# An antibody Fv meets a tail fiber assembly protein

A tryptophan in a proline-rich loop is the landmark of this site on a tail fiber assembly protein from Enterobacterales. Acidic residues precede it, and phenylalanines from a helix lie nearby.

The target: KPHFVATFRAKADSEISWRQDAVDAGIATDEETSTLTQWKKYRVLLMRVDTSTAPDIEWPTPPAAQAR

The starting Fv: VH: EVQLVQSGAEVKKPGDSLKISCKGSGYKFANRAVGWVRQKPGKGLEWMGIILPPFDVTRYSPSSLGQVSISVDKSISTAYLQWSSLKASDTAMYYCARLNTRILEGELHMWADYWGQGTLVTVSS VL: QSVLTQPPSVSAAPGQKVTISCSGSNSDIGSNFVSWYQQLPETAPKLLIYENNKRPSGIPDRFSGSKSGTSATLGITGLQTGDEADYYCGTSQDEDIPEVFGTGTKVTVL

Computed backbone of the complex, before any changes:
């Protein structure tokens, strides 16, 4: 029950879900499509950390698509 | 060389605000947890809380929740501990520390592998 | 204290061995990794031992850690005056608090 991983995963799932809907509906912008790919990559990297047994973990950097 | 360098000692009065800092160097600051440990005069060590820079996710100990704020400025690799209104009981040495992490069998294990030099905060009338 | 108990002090002559116990419950120690920290007078803590018995780079092998049941032990051999310090064990308790520290042990070199 890694609380931090669940939090990071939930954020990634949220950011992916609506962008995937936009792609599926054929109305995604180029920026939405590119950011979707970045979030999917982030989620994979996060799962690899979650399943790693190595010490000295560096947490992956989420996409830089912030609201500013 | 991993280093955590803290701001200097503070002498304050009850009711004052205060923000102390902890600058990390020699590692990818934005990719590791950092936290704050309090040591009241003559007492042992006590975790106050931590922050993970990727989403600025914070977690506070029960005694610290609602009493202090932990934040980061990733552009200058600096973590902060902040009070809006100090109390005499806040007199203590405050350390920042970098957390190392391992996930084993679904459990998160953390320990402090590097520490700042400490910031003494004295709150007295 | 509900978690990690250490003796308040231990002492020995230079060159001798001291051991410091850290006692808790199965949920505190038995199922968790134990770390140890050294705090020299007027200085910040420093990591000595992680994952029960592993030493970070730069920590001499005269410092050792072990865990058995609900108790962990730090051993210091070849005691030196520079080893006079407070020593704290630590274990993870839950995801919201990275570690709970033990009550601390002052080591005195006679």
């Amino acid at each position: 029950k890694p609380h931090f991983v669940a939090t990071f995963r939930a954020k990634a799932d949220s950011e992916i879900s609506w962008r995937q809907d936009a792609v599926d509906a054929g109305i995604a912008t180029d920026e939405e499509t590119s950011t979707l790919t970045q979030w999917k990559k982030y989620r994979v990297l996060l799962m690899r950390v979650d399943t790693s047994t190595a010490p000295d973990i560096e947490w992956p950097t989420p996409p830089a698509a912030q609201a500013r | 060389e991993v280093q955590l360098v803290q701001s200097g000692a503070e002498v304050k009065k009850p009711g004052d605000s205060l923000k102390i800092s902890c600058k990390g160097s020699g590692y990818k600051f934005a990719n590791r947890a950092v936290g704050w440990v309090r040591q009241k005069p003559g007492k042992g060590l006590e975790w106050m809380g931590i922050i993970l820079p990727p989403f600025d996710v914070t977690r506070y100990s029960p005694s610290s929740l609602g009493q202090v704020s932990i934040s980061v400025d990733k552009s200058i690799s600096t973590a902060y501990l902040q009070w809006s209104s100090l109390k005499a009981s806040d007199t203590a040495m405050y350390y920042c520390a970098r957390l190392n992490t391992r996930i084993l069998e679904g459990e998160l294990h953390m320990w402090a592998d590097y520490w700042g030099q400490g910031t003494l905060v004295t709150v007295s009338s | 204290q509900s978690v990690l108990t250490q003796p308040p002090s231990v002492s020995a002559a230079p060159g001798q061995k001291v051991t410091i116990s850290c006692s808790g419950s199965n949920s505190d120690i038995g199922s968790n990794f134990v770390s140890w920290y050294q705090q020299l007078p007027e200085t910040a803590p420093k990591l000595l031992i992680y994952e029960n018995n592993k030493r970070p780079s730069g920590i001499p092998d005269r410092f050792s850690g072990s865990k058995s049941g609900t108790s962990a032990t730090l051993g210091i051999t070849g005691l030196q005056t520079g080893d006079e310090a407070d020593y704290y064990c630590g274990t993870s308790q839950d995801e919201d608090i990275p570690e709970v520290f033990g009550t601390g042990t002052k080591v005195t070199v006679l």

Every structure and binding effect here comes from computation, with nothing measured. Binder residues are labelled heavy or light and numbered sequentially along each chain, without an antibody numbering scheme. Unlabelled residues belong to the target. Each design builds on the running best, initially the starting Fv.

## The aromatic patch and its borders

Q: Heavy Val57 rests against Phe4 and Phe8, while heavy Thr101 pairs its backbone with Asp56 and Ile57. Does heavy p.Val57Ser + p.Thr101Ile give better predicted affinity than the running best has?

A: No, poorer predicted affinity. The model cannot place this binder reliably, so its contacts are unknown. Serine may cover the rings poorly, or isoleucine may crowd the backbone pairing.

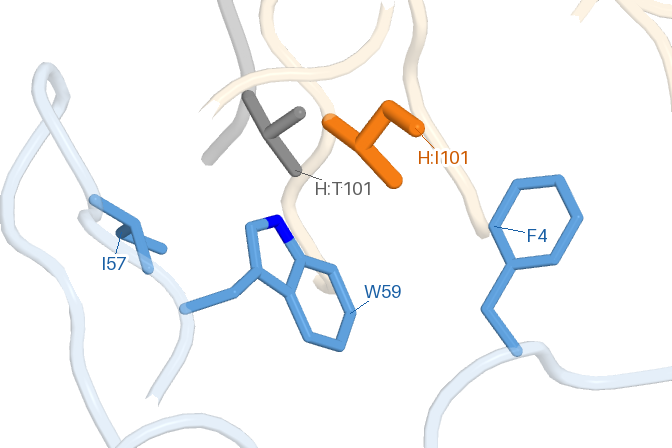
Heavy p.Thr101Ile near Phe4, Ile57 and Trp59, with the old side chain gray, the new one orange and target residues blue. The close-ups each come from a single predicted structure, whose polar contacts are dashed; the discussion ignores those that don't recur across predictions.

Q: Heavy Phe55 nestles among Phe8, Lys11, Trp39, Tyr42 and Pro62, and heavy Gly106 grazes Lys1 and Pro2. Does heavy p.Phe55Lys + p.Gly106Glu leave predicted affinity intact?

A: No, predicted affinity drops, again without a trustworthy structure. A positive charge among aromatic rings and beside Lys11 could be costly, as could losing glycine's flexibility.

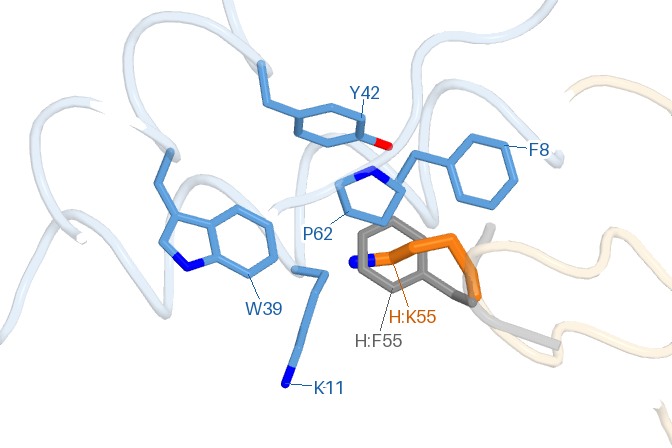
Heavy p.Phe55Lys with Phe8, Lys11, Trp39, Tyr42 and Pro62.

Q: Heavy Phe55 fills that pocket, heavy Glu105 makes no lasting contact, and heavy Asp113 sits near the like-charged Asp56. With heavy p.Phe55Gln + p.Glu105Arg + p.Asp113Ala, would predicted binding suffer?

A: No, it would hold steady in the model. Heavy Gln55 still touches Phe8 and hydrogen-bonds to Tyr42 and the Pro60 backbone, while the other new residues stay clear. Asp56 trades hydrogen bonds with heavy Asn100 for a salt bridge with heavy Arg98, and Glu58 loses its bridge to heavy Arg32. Gains and losses may cancel, so the running best stands.

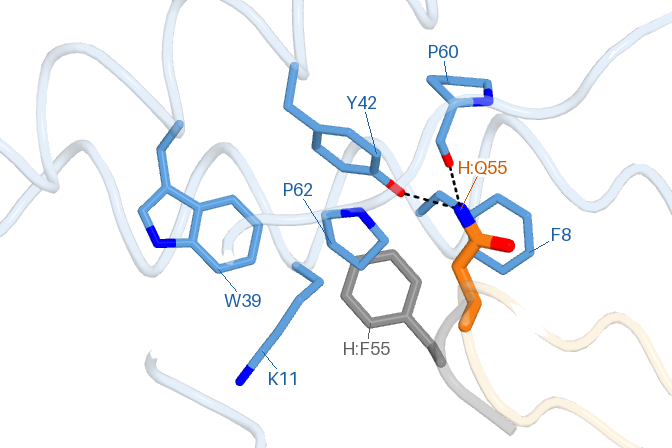
Heavy p.Phe55Gln with Phe8, Lys11, Trp39, Tyr42, Pro60 and Pro62.

## The Trp59 backbone and CDR-H1

Q: Heavy Asn31 touches Glu58 and hydrogen-bonds to Thr61 and the Trp59 backbone. Heavy Val57 meets Phe4 and Phe8, and heavy Arg98 skims Asp56. Is heavy p.Asn31Gln + p.Val57Leu + p.Arg98Leu predicted to bind better than, worse than or the same as the running best?

A: The same, by prediction, so it is set aside. Heavy Gln31 keeps the backbone pairing with Trp59 but drops asparagine's side-chain hydrogen bonds, and heavy Leu57 covers the same rings. Heavy Leu98 is out of contact, and heavy Arg32 loses its salt bridges. The contacts do not explain why these losses cost so little.

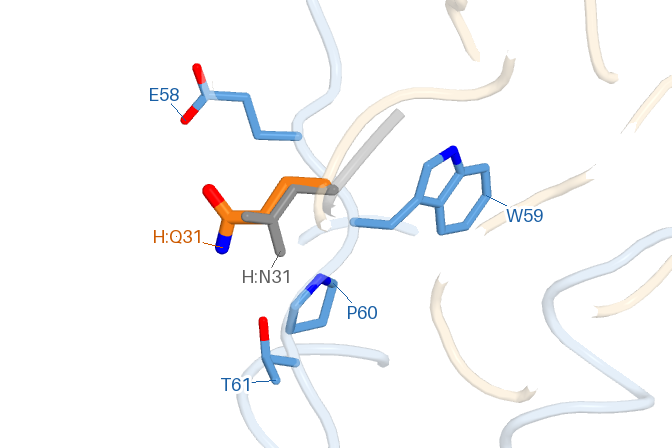
Heavy p.Asn31Gln with Glu58, Trp59, Pro60 and Thr61.

Q: Heavy Asn31 bonds to Trp59 and Thr61, heavy Phe55 occupies the Tyr42 pocket, and heavy Val57 lies against Phe4 and Phe8. What does heavy p.Asn31Arg + p.Phe55Val + p.Val57Ile do to predicted binding?

A: Nothing notable; predicted binding holds steady and the running best stays. Heavy Arg31 retains the backbone pairing. Heavy Val55 reaches only Phe8 and Pro62, but heavy Ile57 adds Thr7 and heavy Thr101 gains a hydrogen bond to Trp59. The pocket apparently does not require a ring.

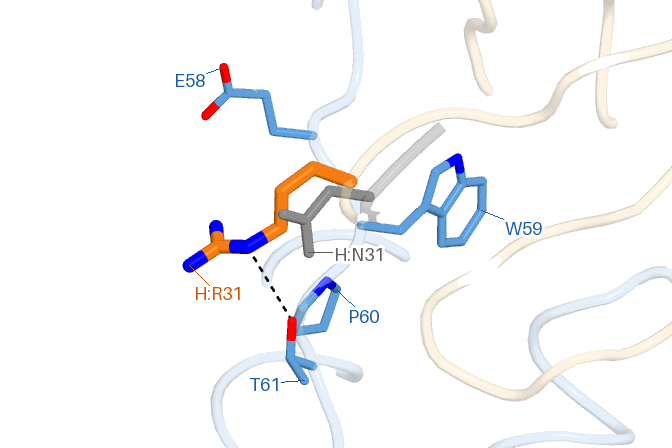
Heavy p.Asn31Arg with Glu58, Trp59, Pro60 and Thr61.

Q: Heavy Asn31 runs alongside Glu58, Trp59 and Thr61, and heavy Leu52 sits among Phe4, Phe8 and Trp59. Does heavy p.Asn31Lys + p.Leu52Phe give better predicted affinity than the running best has?

A: Yes, better predicted affinity, and both swaps carry forward. Heavy Lys31 keeps the Glu58 contact and backbone pairing. Heavy Phe52 meets the same rings as leucine did, plausibly filling the space between them more fully, though neither swap is tested alone.

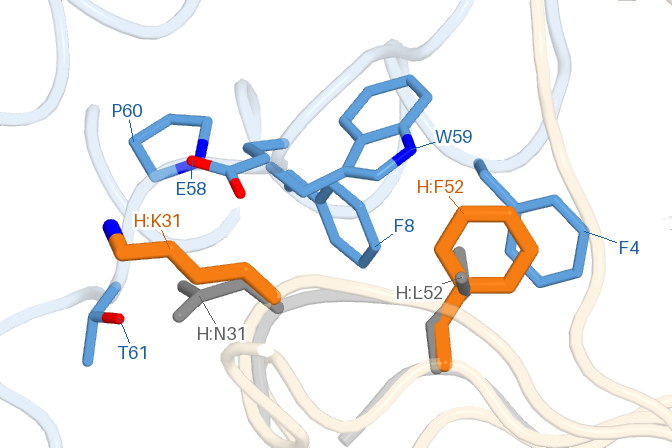
Heavy p.Asn31Lys + p.Leu52Phe with Phe4, Phe8, Glu58, Trp59, Pro60 and Thr61.

## The tip of CDR-H2

Q: Heavy Lys28 forms a salt bridge with Glu58, heavy Pro54 leans on Phe8 and Trp59, and heavy Phe55 fills the Tyr42 pocket. Does heavy p.Lys28Asn + p.Pro54Ala + p.Phe55Gln leave predicted affinity intact?

A: No, predicted affinity actually increases greatly, making this the running best. Heavy Asn28 only brushes Glu58, heavy Ala54 meets Thr61, and heavy Gln55 again bonds to Tyr42 and the Pro60 backbone. Heavy Val57 and heavy Arg59 now reach Thr7, and heavy Met110 reaches Phe4. Glutamine featured in an earlier tie, so the gain may depend on the combination, perhaps because removing proline lets the loop settle.

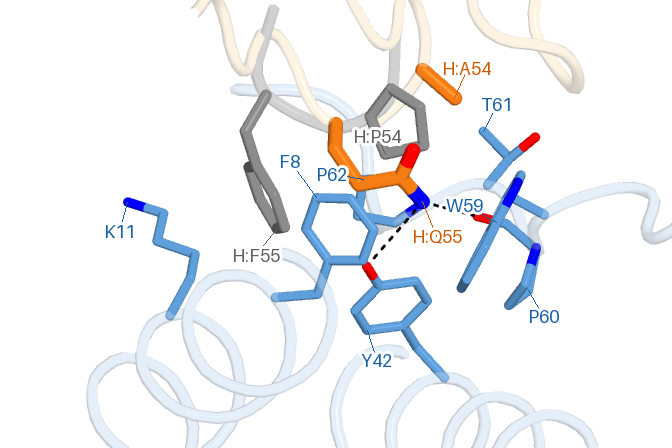
Heavy p.Phe55Gln + p.Pro54Ala with Phe8, Lys11, Tyr42, Trp59, Pro60, Thr61 and Pro62.

Q: Heavy Phe52 contacts Phe4, Phe8 and Trp59, and heavy Ala54 touches Thr61. With heavy p.Phe52Leu + p.Ala54Met, would predicted binding suffer?

A: Yes, predicted binding would suffer badly, so the design is dropped. Heavy Leu52 keeps the same neighbors and heavy Met54 adds Pro62, while the light chain gains contacts at the target's N-terminus. However, heavy Lys31 eases off Trp59 and heavy Val57 leaves Thr7. A smaller residue in the core and a bulkier one at the rim may unseat the loop.

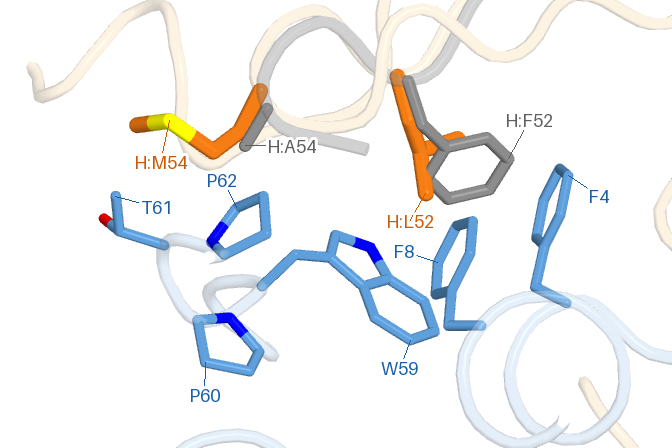
Heavy p.Phe52Leu + p.Ala54Met with Phe4, Phe8, Trp59, Pro60, Thr61 and Pro62.

## The acidic pair, Asp56 and Glu58

Q: Heavy Lys31 lies against Glu58 and Trp59, and heavy Arg32 forms salt bridges with Asp56 and Glu58. Is heavy p.Lys31Pro + p.Arg32Ala predicted to bind better than, worse than or the same as the running best?

A: Much worse, by prediction. Heavy Pro31 preserves the Trp59 backbone bond, but heavy Ala32 merely touches Ile57, and heavy Thr101 loses its hold on that residue. The missing charges could matter, though an earlier design lost these bridges and tied, so proline may also be distorting the fit.

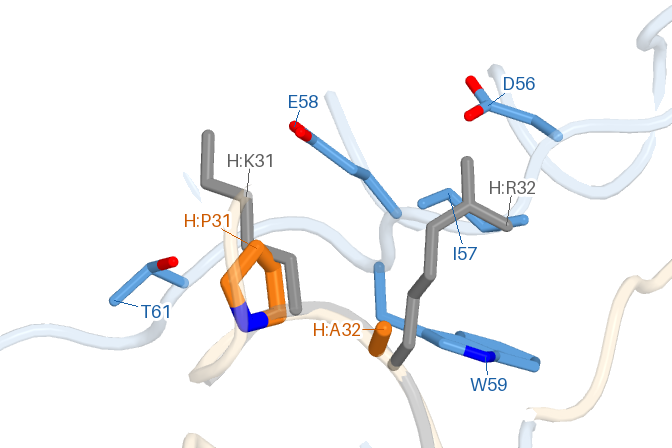
Heavy p.Lys31Pro + p.Arg32Ala with Asp56, Ile57, Glu58, Trp59 and Thr61.

Q: Heavy Arg32 pairs with both acids, and heavy Phe52 sits among Phe4, Phe8 and Trp59. What does heavy p.Arg32Phe + p.Phe52Ile do to predicted binding?

A: It sharply weakens predicted binding, leaving the running best in place. Heavy Phe32 covers the acids without balancing their charge, heavy Ile52 misses Phe8, and the Thr7 contacts disappear. Both swaps probably fit poorly, but their shares cannot be separated.

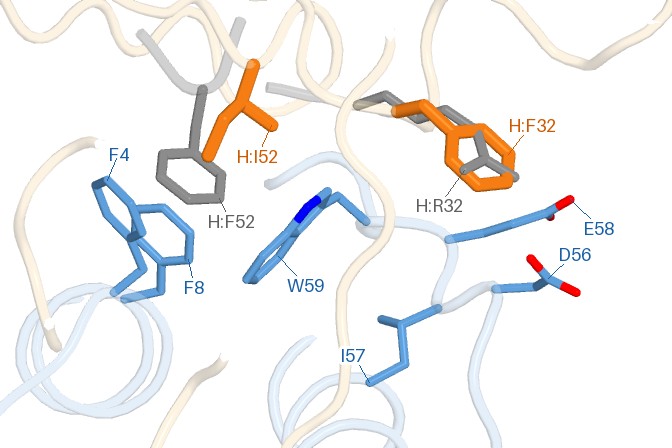
Heavy p.Phe52Ile + p.Arg32Phe with Phe4, Phe8, Asp56, Ile57, Glu58 and Trp59.

## The target's N-terminus

Q: Heavy Glu107 grazes Lys1 and Pro2, while light Asp94 touches Pro2 and hydrogen-bonds to the His3 backbone. Does heavy p.Glu107Asp + light p.Asp94Leu give better predicted affinity than the running best has?

A: Yes, better predicted affinity, and both swaps join the running best. Heavy Asp107 just reaches His3 and light Leu94 just reaches Phe4, while light Glu95 now rests against His3. These small shifts do not clearly explain the gain.

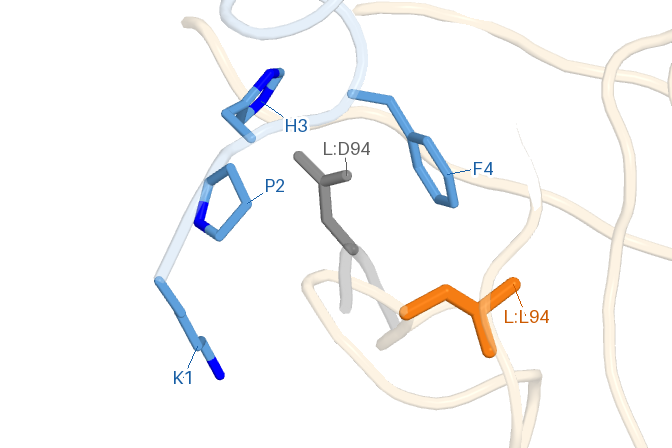
Light p.Asp94Leu with Lys1, Pro2, His3 and Phe4.

## The flanks of Trp59

Q: Heavy Gln55 touches Phe8 and bonds to Tyr42 and the Pro60 backbone, and heavy Leu108 covers Phe4 and Trp59. Does heavy p.Gln55Tyr + p.Leu108Val leave predicted affinity intact?

A: No, predicted affinity drops steeply. Heavy Tyr55 keeps the hydrogen bonds and adds contact with Trp59 and Pro62, and heavy Val108 retains its partners. Yet heavy Val57 loses Phe4 and Thr7. Tyrosine may wedge this version of the loop outward, or valine may fill its space less well.

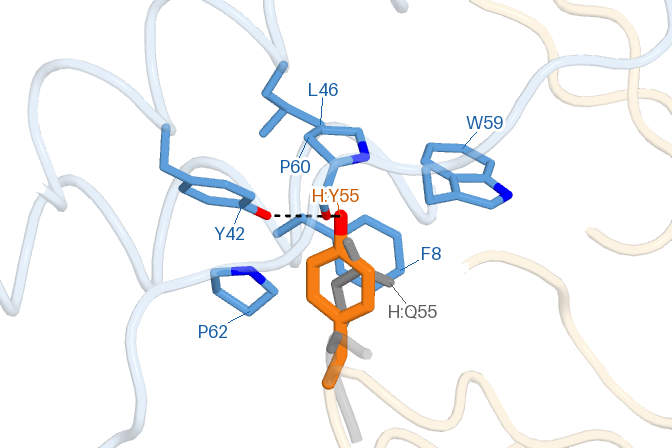
Heavy p.Gln55Tyr with Phe8, Tyr42, Leu46, Trp59, Pro60 and Pro62.

Q: With heavy Gln55 and heavy Leu108 still in those places, heavy Ile103 lies against Val49, Asp50 and Ile57. With heavy p.Gln55Tyr + p.Ile103Val + p.Leu108Val, would predicted binding suffer?

A: Yes, predicted binding would suffer heavily. Heavy Tyr55 and heavy Val108 sit as before, while heavy Val103 trades Val49 for Val5 and Trp59, and heavy Leu104 leaves Thr53. The repeated pair is probably enough to explain the loss, so the added valine is hard to judge.

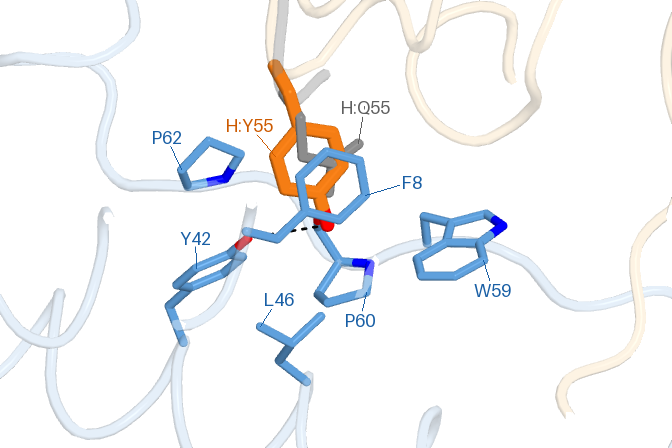
Heavy p.Gln55Tyr in this design, with Phe8, Tyr42, Leu46, Trp59, Pro60 and Pro62.

## CDR-H3 along Val49 and Ile57

Q: Heavy Ile103 contacts Val49, Asp50 and Ile57, and light Glu95 hydrogen-bonds to His3. Is heavy p.Ile103Thr + light p.Glu95Gly predicted to bind better than, worse than or the same as the running best?

A: Far worse, by prediction. Heavy Thr103 keeps only Asp50, light Gly95 gives up His3, and heavy Thr101 loses its backbone pairing. Isoleucine may be the hydrophobic anchor holding this loop in register, although the light-chain swap could contribute.

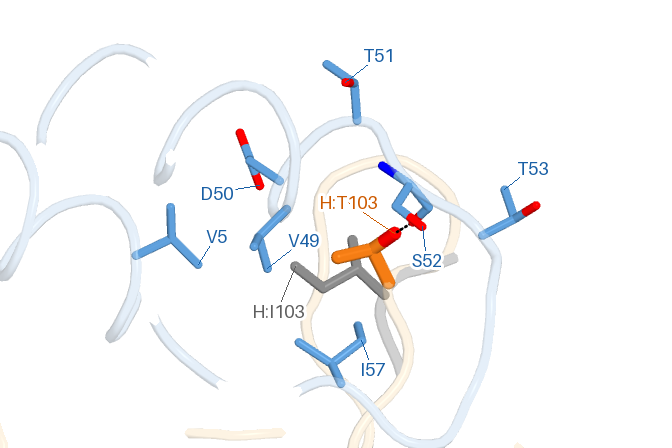
Heavy p.Ile103Thr with Val5, Val49, Asp50, Thr51, Ser52, Thr53 and Ile57.

Q: Heavy Phe52 sits in the aromatic patch, heavy Thr101 hydrogen-bonds to Trp59 as well as the Asp56 and Ile57 backbone, and light Asp96 forms a salt bridge with Lys1. What does heavy p.Phe52Tyr + p.Thr101Gly + light p.Asp96Asn do to predicted binding?

A: It greatly weakens predicted binding. Heavy Tyr52 meets the same rings, possibly burying its hydroxyl. Heavy Gly101 keeps the backbone pairing but loses the Trp59 bond, and light Asn96 lets go of Lys1. Any of these could be responsible.

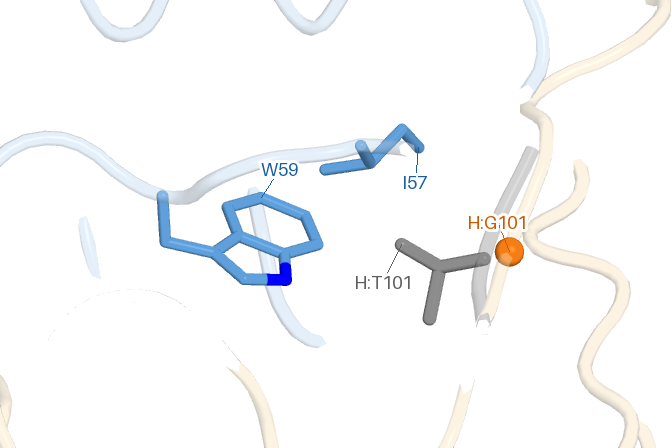
Heavy p.Thr101Gly with Ile57 and Trp59.

Q: Heavy Asn100 hydrogen-bonds to Asp56, heavy Ile103 rests on Val49, Asp50 and Ile57, and light Asp96 pairs with Lys1. Does heavy p.Asn100Lys + p.Ile103Glu + light p.Asp96Leu give better predicted affinity than the running best has?

A: No, much poorer predicted affinity. Heavy Lys100 touches Asp56 without bonding to it, heavy Glu103 scarcely engages the target, and light Leu96 loses Lys1. Heavy Thr101 also sheds bonds to Asp56 and Trp59. Glutamate probably suits neither the hydrophobic surface nor the neighboring Asp50.

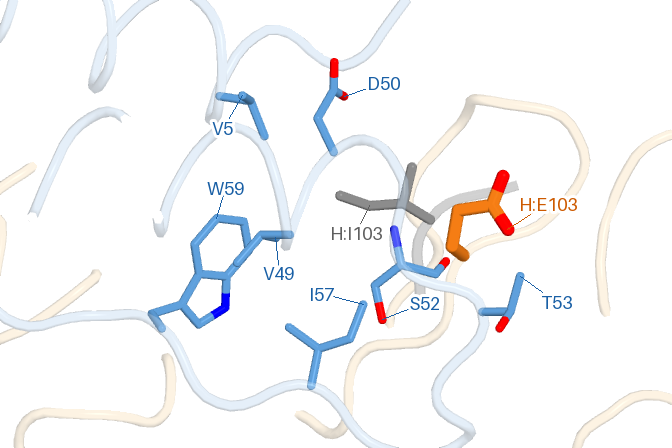
Heavy p.Ile103Glu with Val5, Val49, Asp50, Ser52, Thr53, Ile57 and Trp59.

## What this target wants

The overall best carries heavy p.Lys28Asn + p.Asn31Lys + p.Leu52Phe + p.Pro54Ala + p.Phe55Gln + p.Glu107Asp and light p.Asp94Leu. It is predicted to bind far better than the starting Fv, with a confidently modelled interface.

Its sequence: VH: EVQLVQSGAEVKKPGDSLKISCKGSGYNFAKRAVGWVRQKPGKGLEWMGIIFPAQDVTRYSPSSLGQVSISVDKSISTAYLQWSSLKASDTAMYYCARLNTRILEGDLHMWADYWGQGTLVTVSS VL: QSVLTQPPSVSAAPGQKVTISCSGSNSDIGSNFVSWYQQLPETAPKLLIYENNKRPSGIPDRFSGSKSGTSATLGITGLQTGDEADYYCGTSQLEDIPEVFGTGTKVTVL

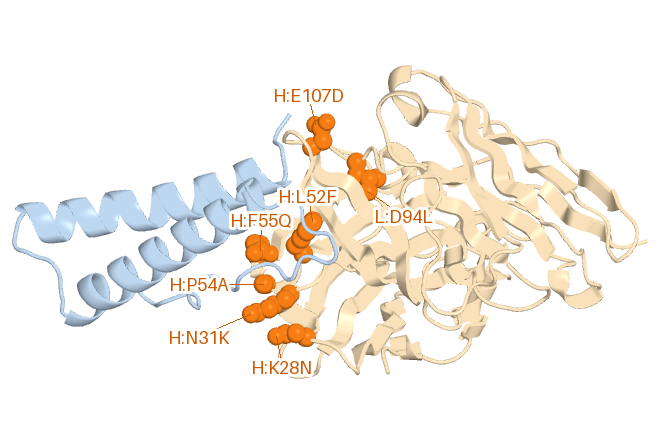
The final complex, with the target pale blue, the binder pale orange and side chains that differ from the start as orange spheres.

The predictions favor hydrophobic cover for Phe4, Phe8 and Trp59: phenylalanine at heavy 52, leucine at heavy 108 and an aliphatic residue at heavy 57. At the rim, they favor a small residue at heavy 54 together with glutamine at heavy 55, bonding to Tyr42 and the Pro60 backbone.

Along the target's loop, they favor backbone pairing from heavy 31 and heavy 101, with threonine at the latter. Heavy Arg32 and heavy Asn100 engage the acids, and heavy Ile103 covers Val49 and Ile57. Light Glu95 and light Asp96 supply acidic partners for His3 and Lys1.

Designs fare worse in the model when they replace heavy Phe52 or heavy Arg32, put polar residues at heavy 57 or heavy 103, or pair heavy Tyr55 with heavy Val108. Since every design combines swaps, these preferences remain inferences about any single position.